VapC from Actinomycetes is a ribonuclease of a family known for its role in toxin-antitoxin systems. The site considered here was mostly helical. It included an arginine-rich face (Arg42, Arg45, Arg50, Arg53 and Arg62), a neighbouring patch around Leu74, His76 and Leu79, and an edge bearing Glu83 and Thr91.

Target sequence: MVTYYYLDSSVAVRIVLGHSSSAAQWFDSTTGRDDDRVVSSRILRTEITRVLRRESLPVTVRDQVLDYVDTIPLDHAVLQEAEAIIPHIRTLDAIHLASALRSGLEDLAVVTHDTTMKSVAAAIGFRITDPVG

The starting binder was a helical miniprotein of 65 residues: GKEELYERFEAIFDIPREEFEAFYAEELPGRFDPDEPVTIEQLPAAIDAYAEWLEELAAREEAAQ

The two are predicted to dock like this:
Amino acid sequence: MVTYYYLDSSVAVRIVLGHSSSAAQWFDSTTGRDDDRVVSSRILRTEITRVLRRESLPVTVRDQVLDYVDTIPLDHAVLQEAEAIIPHIRTLDAIHLASALRSGLEDLAVVTHDTTMKSVAAAIGFRITDPVG
Amino acid sequence: GKEELYERFEAIFDIPREEFEAFYAEELPGRFDPDEPVTIEQLPAAIDAYAEWLEELAAREEAAQ
Repeated sequence: MVTYYYLDSSVAVRIVLGHSSSAAQWFDSTTGRDDDRVVSSRILRTEITRVLRRESLPVTVRDQVLDYVDTIPLDHAVLQEAEAIIPHIRTLDAIHLASALRSGLEDLAVVTHDTTMKSVAAAIGFRITDPVG
Repeated sequence: GKEELYERFEAIFDIPREEFEAFYAEELPGRFDPDEPVTIEQLPAAIDAYAEWLEELAAREEAAQ
């Protein structure tokens, strides 16, 4: 019925900065359908804001993505699980995977362009989509 | 404490020490005791405060122009 897409920073940042037209087209198409929902961690807001400030772009540019993304709460349980996942991935990637796992969403694909995230998410059992290519 | 919080923020965001110090001084006095352990329950609120602080900085920079 509803398909969920967990958007990680590798894709979201490329959309915001205009670095991937295919990811932007995927995002526009997906968020325009009632059958699809894009979700992510609350931490994505911080990640995008840091990137926009580094690039000297207005923080309001983030609304192009964040206004269309449903937020999974970031709480202590997510952070504890992220710490447990880590054999060799970045803390931020672990937070995203933990958020996806704790969401309880059954029809969920992880949307990422990061090869390490693809590998770890697939090993956990997630479907993977890479709209960047 | 403050040093523990910095270690967590550095691991998550790769934040420069100077930026963390400014954030801490502006947003976190009274929210965290610098001499007490930071609990895992407090960390999400600190992360949200950091996002808000970055937004406030951006607004100040726009107003100064």

All structures and outcomes below reflect how a prediction saw the interface, and none was measured in a laboratory. Mutations were always in the binder, and each mutant was compared with the baseline, the best design up to that point.

The first mutation was glutamate 55 to aspartate, in the binder's third helix. The glutamate formed salt bridges with the target's Arg45 and Arg62 and also lay against Arg62. The modelled interaction became much stronger, and this mutant became the baseline. Aspartate kept both bridges, while binder Ala58 gained contact with target Arg53 and binder Leu54 left Thr49. The shorter side chain probably held the same charge in place with less freedom to move.

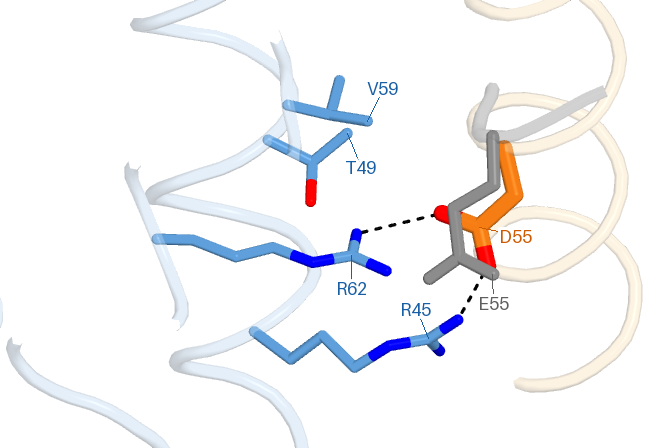
Glutamate 55 to aspartate, with the old side chain gray, the new one orange, and target Arg45, Thr49, Val59 and Arg62 blue. These views use one predicted model apiece and draw its polar contacts as dashes; the text follows the consensus of the predictions, so the two can differ.

The next mutant combined arginine 8 to valine, glutamate 19 to glutamine, glutamate 41 to methionine and tyrosine 50 to alanine. Arg8 and Glu19 had paired with the target's Glu83 and Arg50, Glu41 had rested on His76, and Tyr50 had lain against Thr46 and Arg50, hydrogen bonding to the latter. The predicted interaction was far weaker, and the binder could not be placed reliably. Losing charge pairs and an aromatic ring together was plausibly too costly, though no single mutation could be blamed.

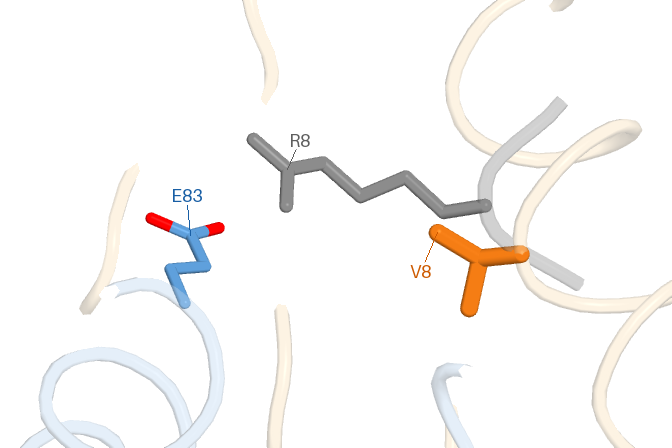
Arginine 8 to valine, overlaid on the baseline pose, beside target Glu83.

Leucine 54 to asparagine replaced a side chain lying against the target's Arg50 and Arg53. This weakened the modelled interaction. Asparagine made a hydrogen bond to Arg53, and binder Ile12 and Ile47 gained contacts with Thr91 and Leu79. Stripping water from the polar amide may have cost more than these gains returned.

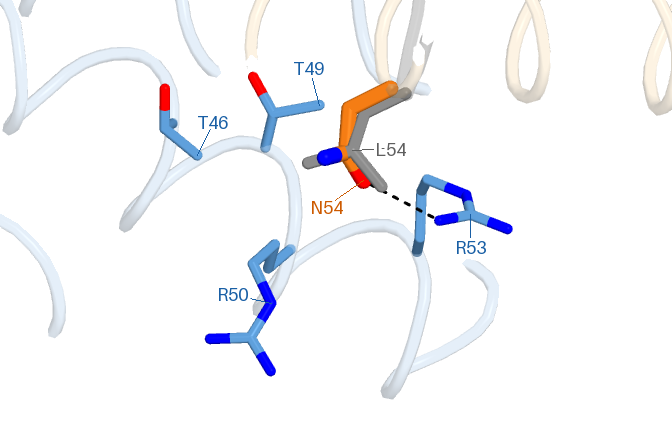
Leucine 54 to asparagine, among target Thr46, Thr49, Arg50 and Arg53.

Glutamate 41, which rested on the target's His76, was then changed to serine alone. The modelled interaction weakened sharply, leaving no dependable pose. Serine lacks both the charge and the reach of glutamate, and either might have mattered.

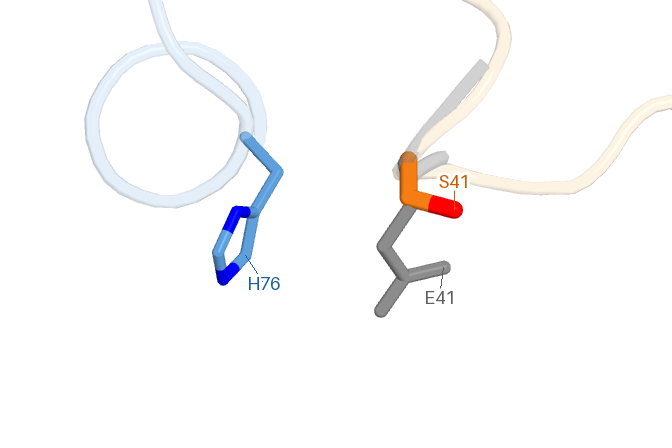
Glutamate 41 to serine, beside target His76.

Glutamate 62 to glutamine altered a residue that only grazed the target's Pro58 and Val59. The predicted strength was essentially unchanged. Glutamine brushed the same residues and target Leu57, suggesting that charge counted for little at this rim.

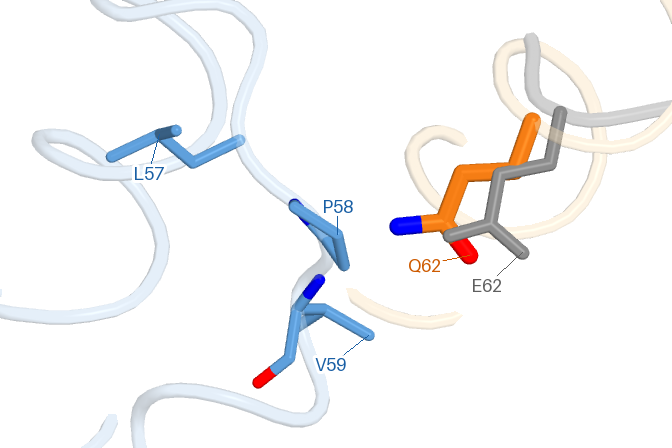
Glutamate 62 to glutamine, near target Leu57, Pro58 and Val59.

Glutamate 41 to isoleucine put a hydrophobic side chain at the contact with target His76. The result was a much weaker modelled interaction. Isoleucine still met His76; elsewhere, binder Ile12 and Leu54 gained contacts with Leu92 and Thr49, and Ala58 left Arg53. Taken with the serine result, this suggested that the position needed its carboxylate, and that touching the histidine was not enough.

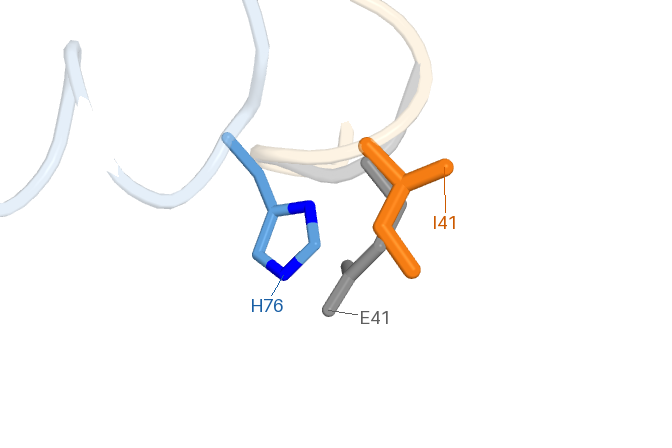
Glutamate 41 to isoleucine, beside target His76.

Arginine 8 to leucine, phenylalanine 13 to arginine, isoleucine 15 to glutamine and leucine 54 to phenylalanine were made together. Arg8 had paired with target Glu83, while Phe13 had nestled against Ile43, Thr46 and Arg50, its backbone hydrogen bonding to Arg50. Ile15 had skimmed Arg50, and Leu54 had lain on Arg50 and Arg53. The computed interaction was far weaker, with no trustworthy placement. A positive charge in place of the ring beside target Arg50 was a likely suspect, but was not tested alone.

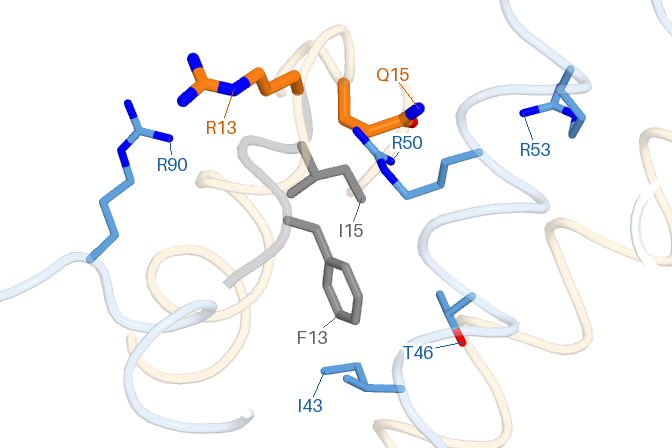
Phenylalanine 13 to arginine and isoleucine 15 to glutamine, overlaid on the baseline pose, with target Ile43, Thr46, Arg50 and Arg53.

Another mutant carried glutamate 41 to aspartate, proline 44 to valine, aspartate 48 to asparagine and alanine 51 to glycine, all in the third helix. On the target, Glu41 had touched His76, Pro44 had covered Asp75, His76 and Leu79, Asp48 had paired with Arg42, and Ala51 had grazed Arg45 and Thr46. The modelled interaction grew stronger, and the baseline took on all four mutations.

Asp41 now hydrogen bonded to His76, Val44 lay on Asp75 and Leu79, Asn48 bonded to the backbone of Leu74, and Gly51 brushed Arg42 and Thr46. Binder Asp55 took over the bridge to Arg42, and Ile12 met Thr91. The new hydrogen bonds may have helped, but the credit belonged to the set.

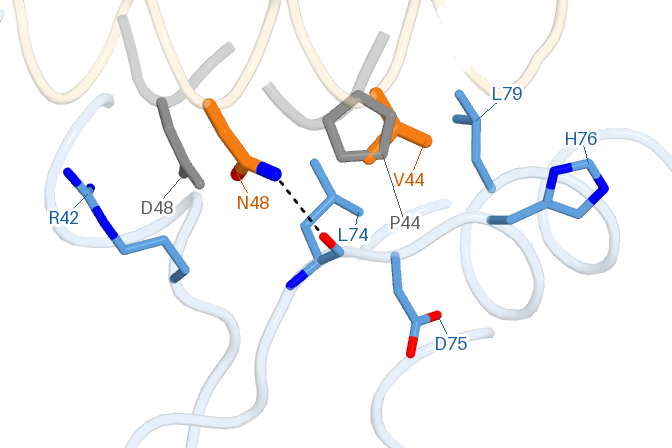
Proline 44 to valine and aspartate 48 to asparagine, with target Arg42, Leu74, Asp75, His76 and Leu79.

Leucine 54 to tryptophan and alanine 58 to phenylalanine came next, with glutamate 61 to glutamine and glutamate 62 to glutamine. The original residues had, respectively, rested on target Arg50, touched Val59, paired with Arg53 and skimmed Val59 and Thr60. The predicted interaction weakened. Trp54 spread over Thr49, Arg50 and Arg53, Phe58 reached Thr49, Leu52, Pro58 and Val59, and Gln62 settled on Pro58 and Val59. Gln61 kept only a hydrogen bond to Arg53. The added bulk perhaps fitted poorly, or failed to repay the lost charge.

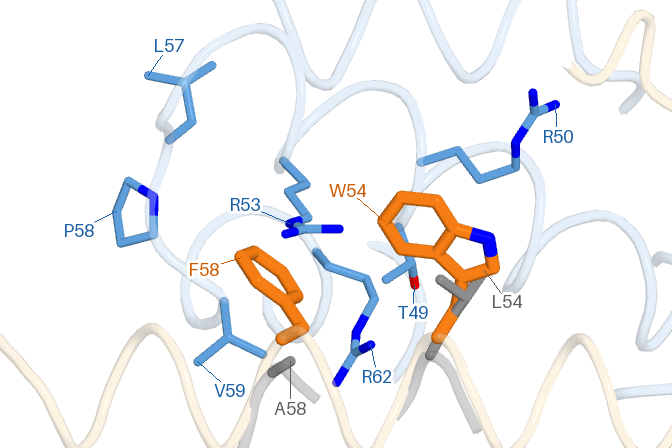
Alanine 58 to phenylalanine and leucine 54 to tryptophan, with target Thr49, Arg50, Arg53, Pro58 and Val59.

A further mutant joined isoleucine 15 to valine, glutamate 52 to aspartate, leucine 57 to phenylalanine and alanine 58 to leucine. Ile15 and Glu52 had lightly touched target Arg50 and Arg42, while Leu57 and Ala58 had rested on Arg53 and Val59. The modelled interaction came out weaker. Val15 and Phe57 kept their partners, Asp52 bridged to Arg42, and Leu58 extended to Thr49 and Arg53. Binder Glu62 drew closer to Pro58 and Val59, and the bridge to Arg53 passed from Glu61 to Glu19. Crowding around Arg53 was one possible explanation.

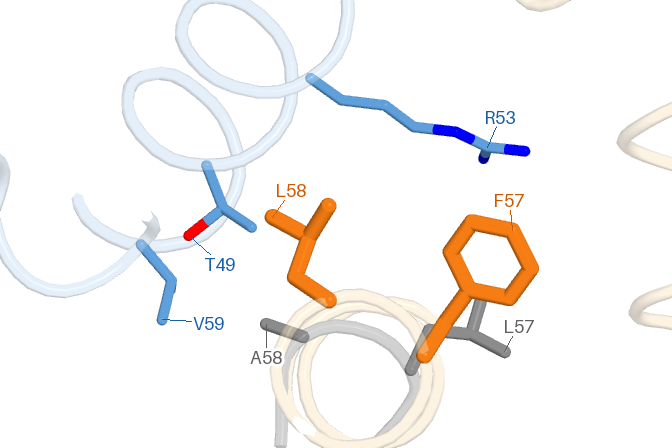
Alanine 58 to leucine and leucine 57 to phenylalanine, with target Thr49, Arg53 and Val59.

Leucine 54 to alanine trimmed the side chain that rested on target Arg50. The predicted strength held steady, and the baseline was retained. Alanine only skimmed Thr49 and Arg53, while binder Glu19 gained a bridge to Arg53. Leucine's bulk seemed dispensable, so the earlier asparagine had more likely suffered from its polarity.

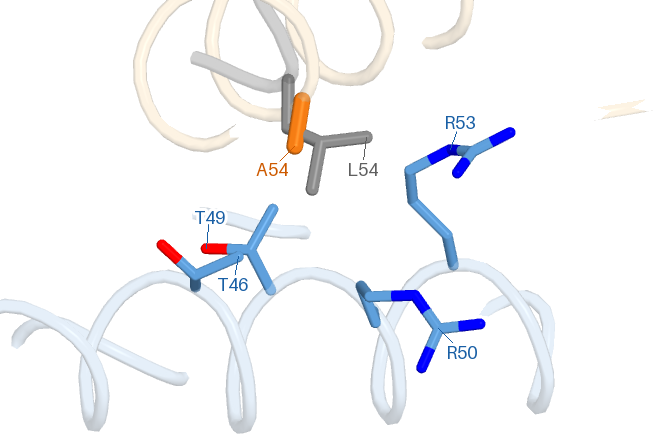
Leucine 54 to alanine, among target Thr46, Thr49, Arg50 and Arg53.

Tryptophan 53 to tyrosine changed a binder residue with no persistent target contact. It made no appreciable difference to the modelled interaction. Tyrosine also stayed clear of the target, which probably explained the indifference.

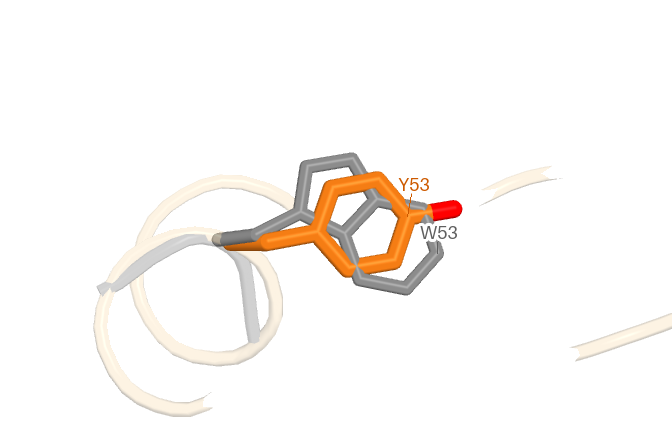
Tryptophan 53 to tyrosine, with no target residue near enough to be drawn.

Alanine 11, in the first helix, likewise had no lasting contact and was changed to aspartate. The modelled interaction strengthened, making this mutant the baseline. Aspartate reached target Thr91 with a hydrogen bond, apparently adding an anchor at the edge of the site without giving up another.

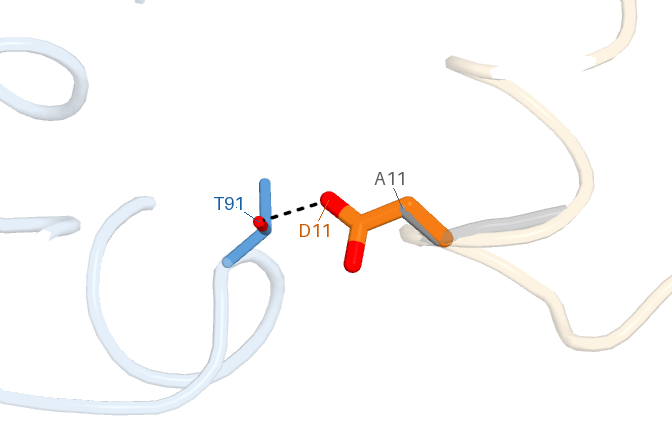
Alanine 11 to aspartate, beside target Thr91.

Isoleucine 40 to asparagine replaced a side chain seated on the target's His76, Leu79 and Gln80. The computed interaction was weaker. Asparagine kept Leu79 and hydrogen bonded to Glu83, but lost His76 and Gln80. The polar bond seemed a poor exchange for broad nonpolar contact.

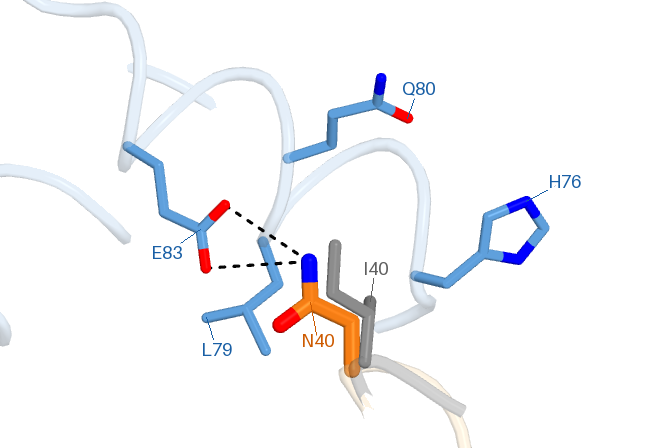
Isoleucine 40 to asparagine, with target His76, Leu79, Gln80 and Glu83.

Leucine 54 to alanine was tried again on the newer baseline, where the leucine still lay on target Arg50. Once more the predicted strength stayed level, and leucine was kept. Alanine grazed Thr49, while binder Gly51 made a backbone hydrogen bond to Arg42 and Asp55 leaned on Arg45. Such adjustments may have offset the lost contact.

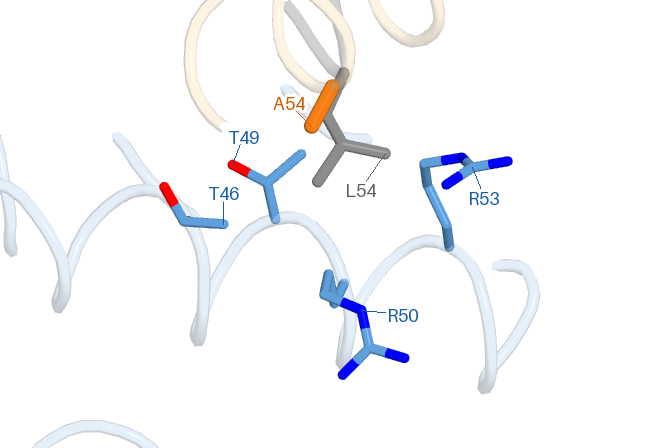
Leucine 54 to alanine in the newer baseline, with target Thr46, Thr49, Arg50 and Arg53.

Phenylalanine 13 to tyrosine was combined with glutamate 19 to tryptophan, isoleucine 40 to glutamine and aspartate 41 to asparagine. Phe13 had occupied the target's Ile43, Thr46 and Arg50 patch, and Glu19 had by now only brushed Arg50. Ile40 had sat on His76, Leu79 and Gln80, and Asp41 had bonded to His76. The modelled interaction became far weaker. Tyr13 and Asn41 kept their contacts, and Trp19 skimmed Arg53. Gln40 traded its nonpolar contacts for a hydrogen bond to Glu83, and binder Asn48 lost its bond to Leu74. A polar residue at 40 and a neutral one at 41 echoed earlier losses, although their shares could not be separated.

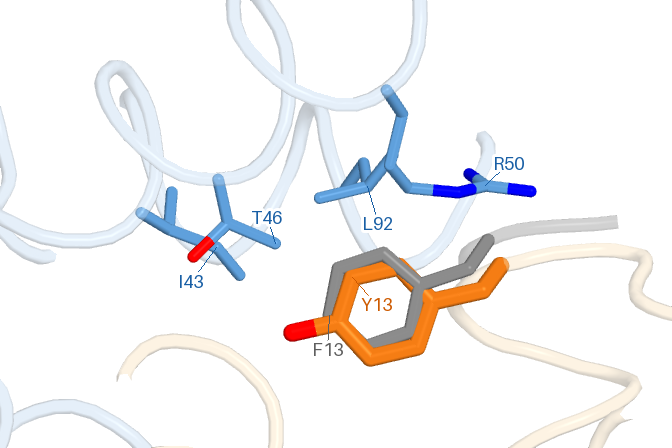
Phenylalanine 13 to tyrosine, with target Ile43, Thr46, Arg50 and Leu92.

The best design was therefore the mutant that introduced Asp11, which also carried Asp41, Val44, Asn48, Gly51 and Asp55. Its interface was predicted with confidence, and its modelled interaction was far stronger than that of the starting design.

Final sequence: GKEELYERFEDIFDIPREEFEAFYAEELPGRFDPDEPVTIDQLVAAINAYGEWLDELAAREEAAQ

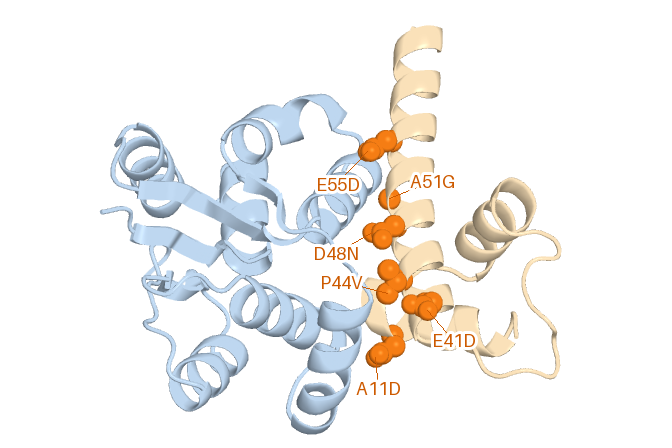
The final complex, with the target pale blue, the binder pale orange and the side chains that differ from the start as orange spheres.

The predictions favored a binder that met the target's arginines with acidic residues, above all a short aspartate at 55 facing Arg42, Arg45 and Arg62. Binder Glu52 and Glu61 added bridges to Arg42 and Arg53. The predictions also favored a carboxylate at 41 beside His76, an aspartate at 11 beside Thr91, and a hydrophobic residue at 40, supported by Leu43, Val44 and Ile47 across the target's Leu74 and Leu79. Binder Phe13 and Tyr50 against Thr46 and Arg50, and Arg8 opposite Glu83, appeared worth keeping, though none was tested alone.

Binder positions 53 and 62 tolerated conservative changes, and 54 accepted either leucine or alanine. The predictions disfavored an uncharged residue at 41, an amide at 40 or 54, and combinations that added bulk at 54, 57 and 58, even when these made new contacts.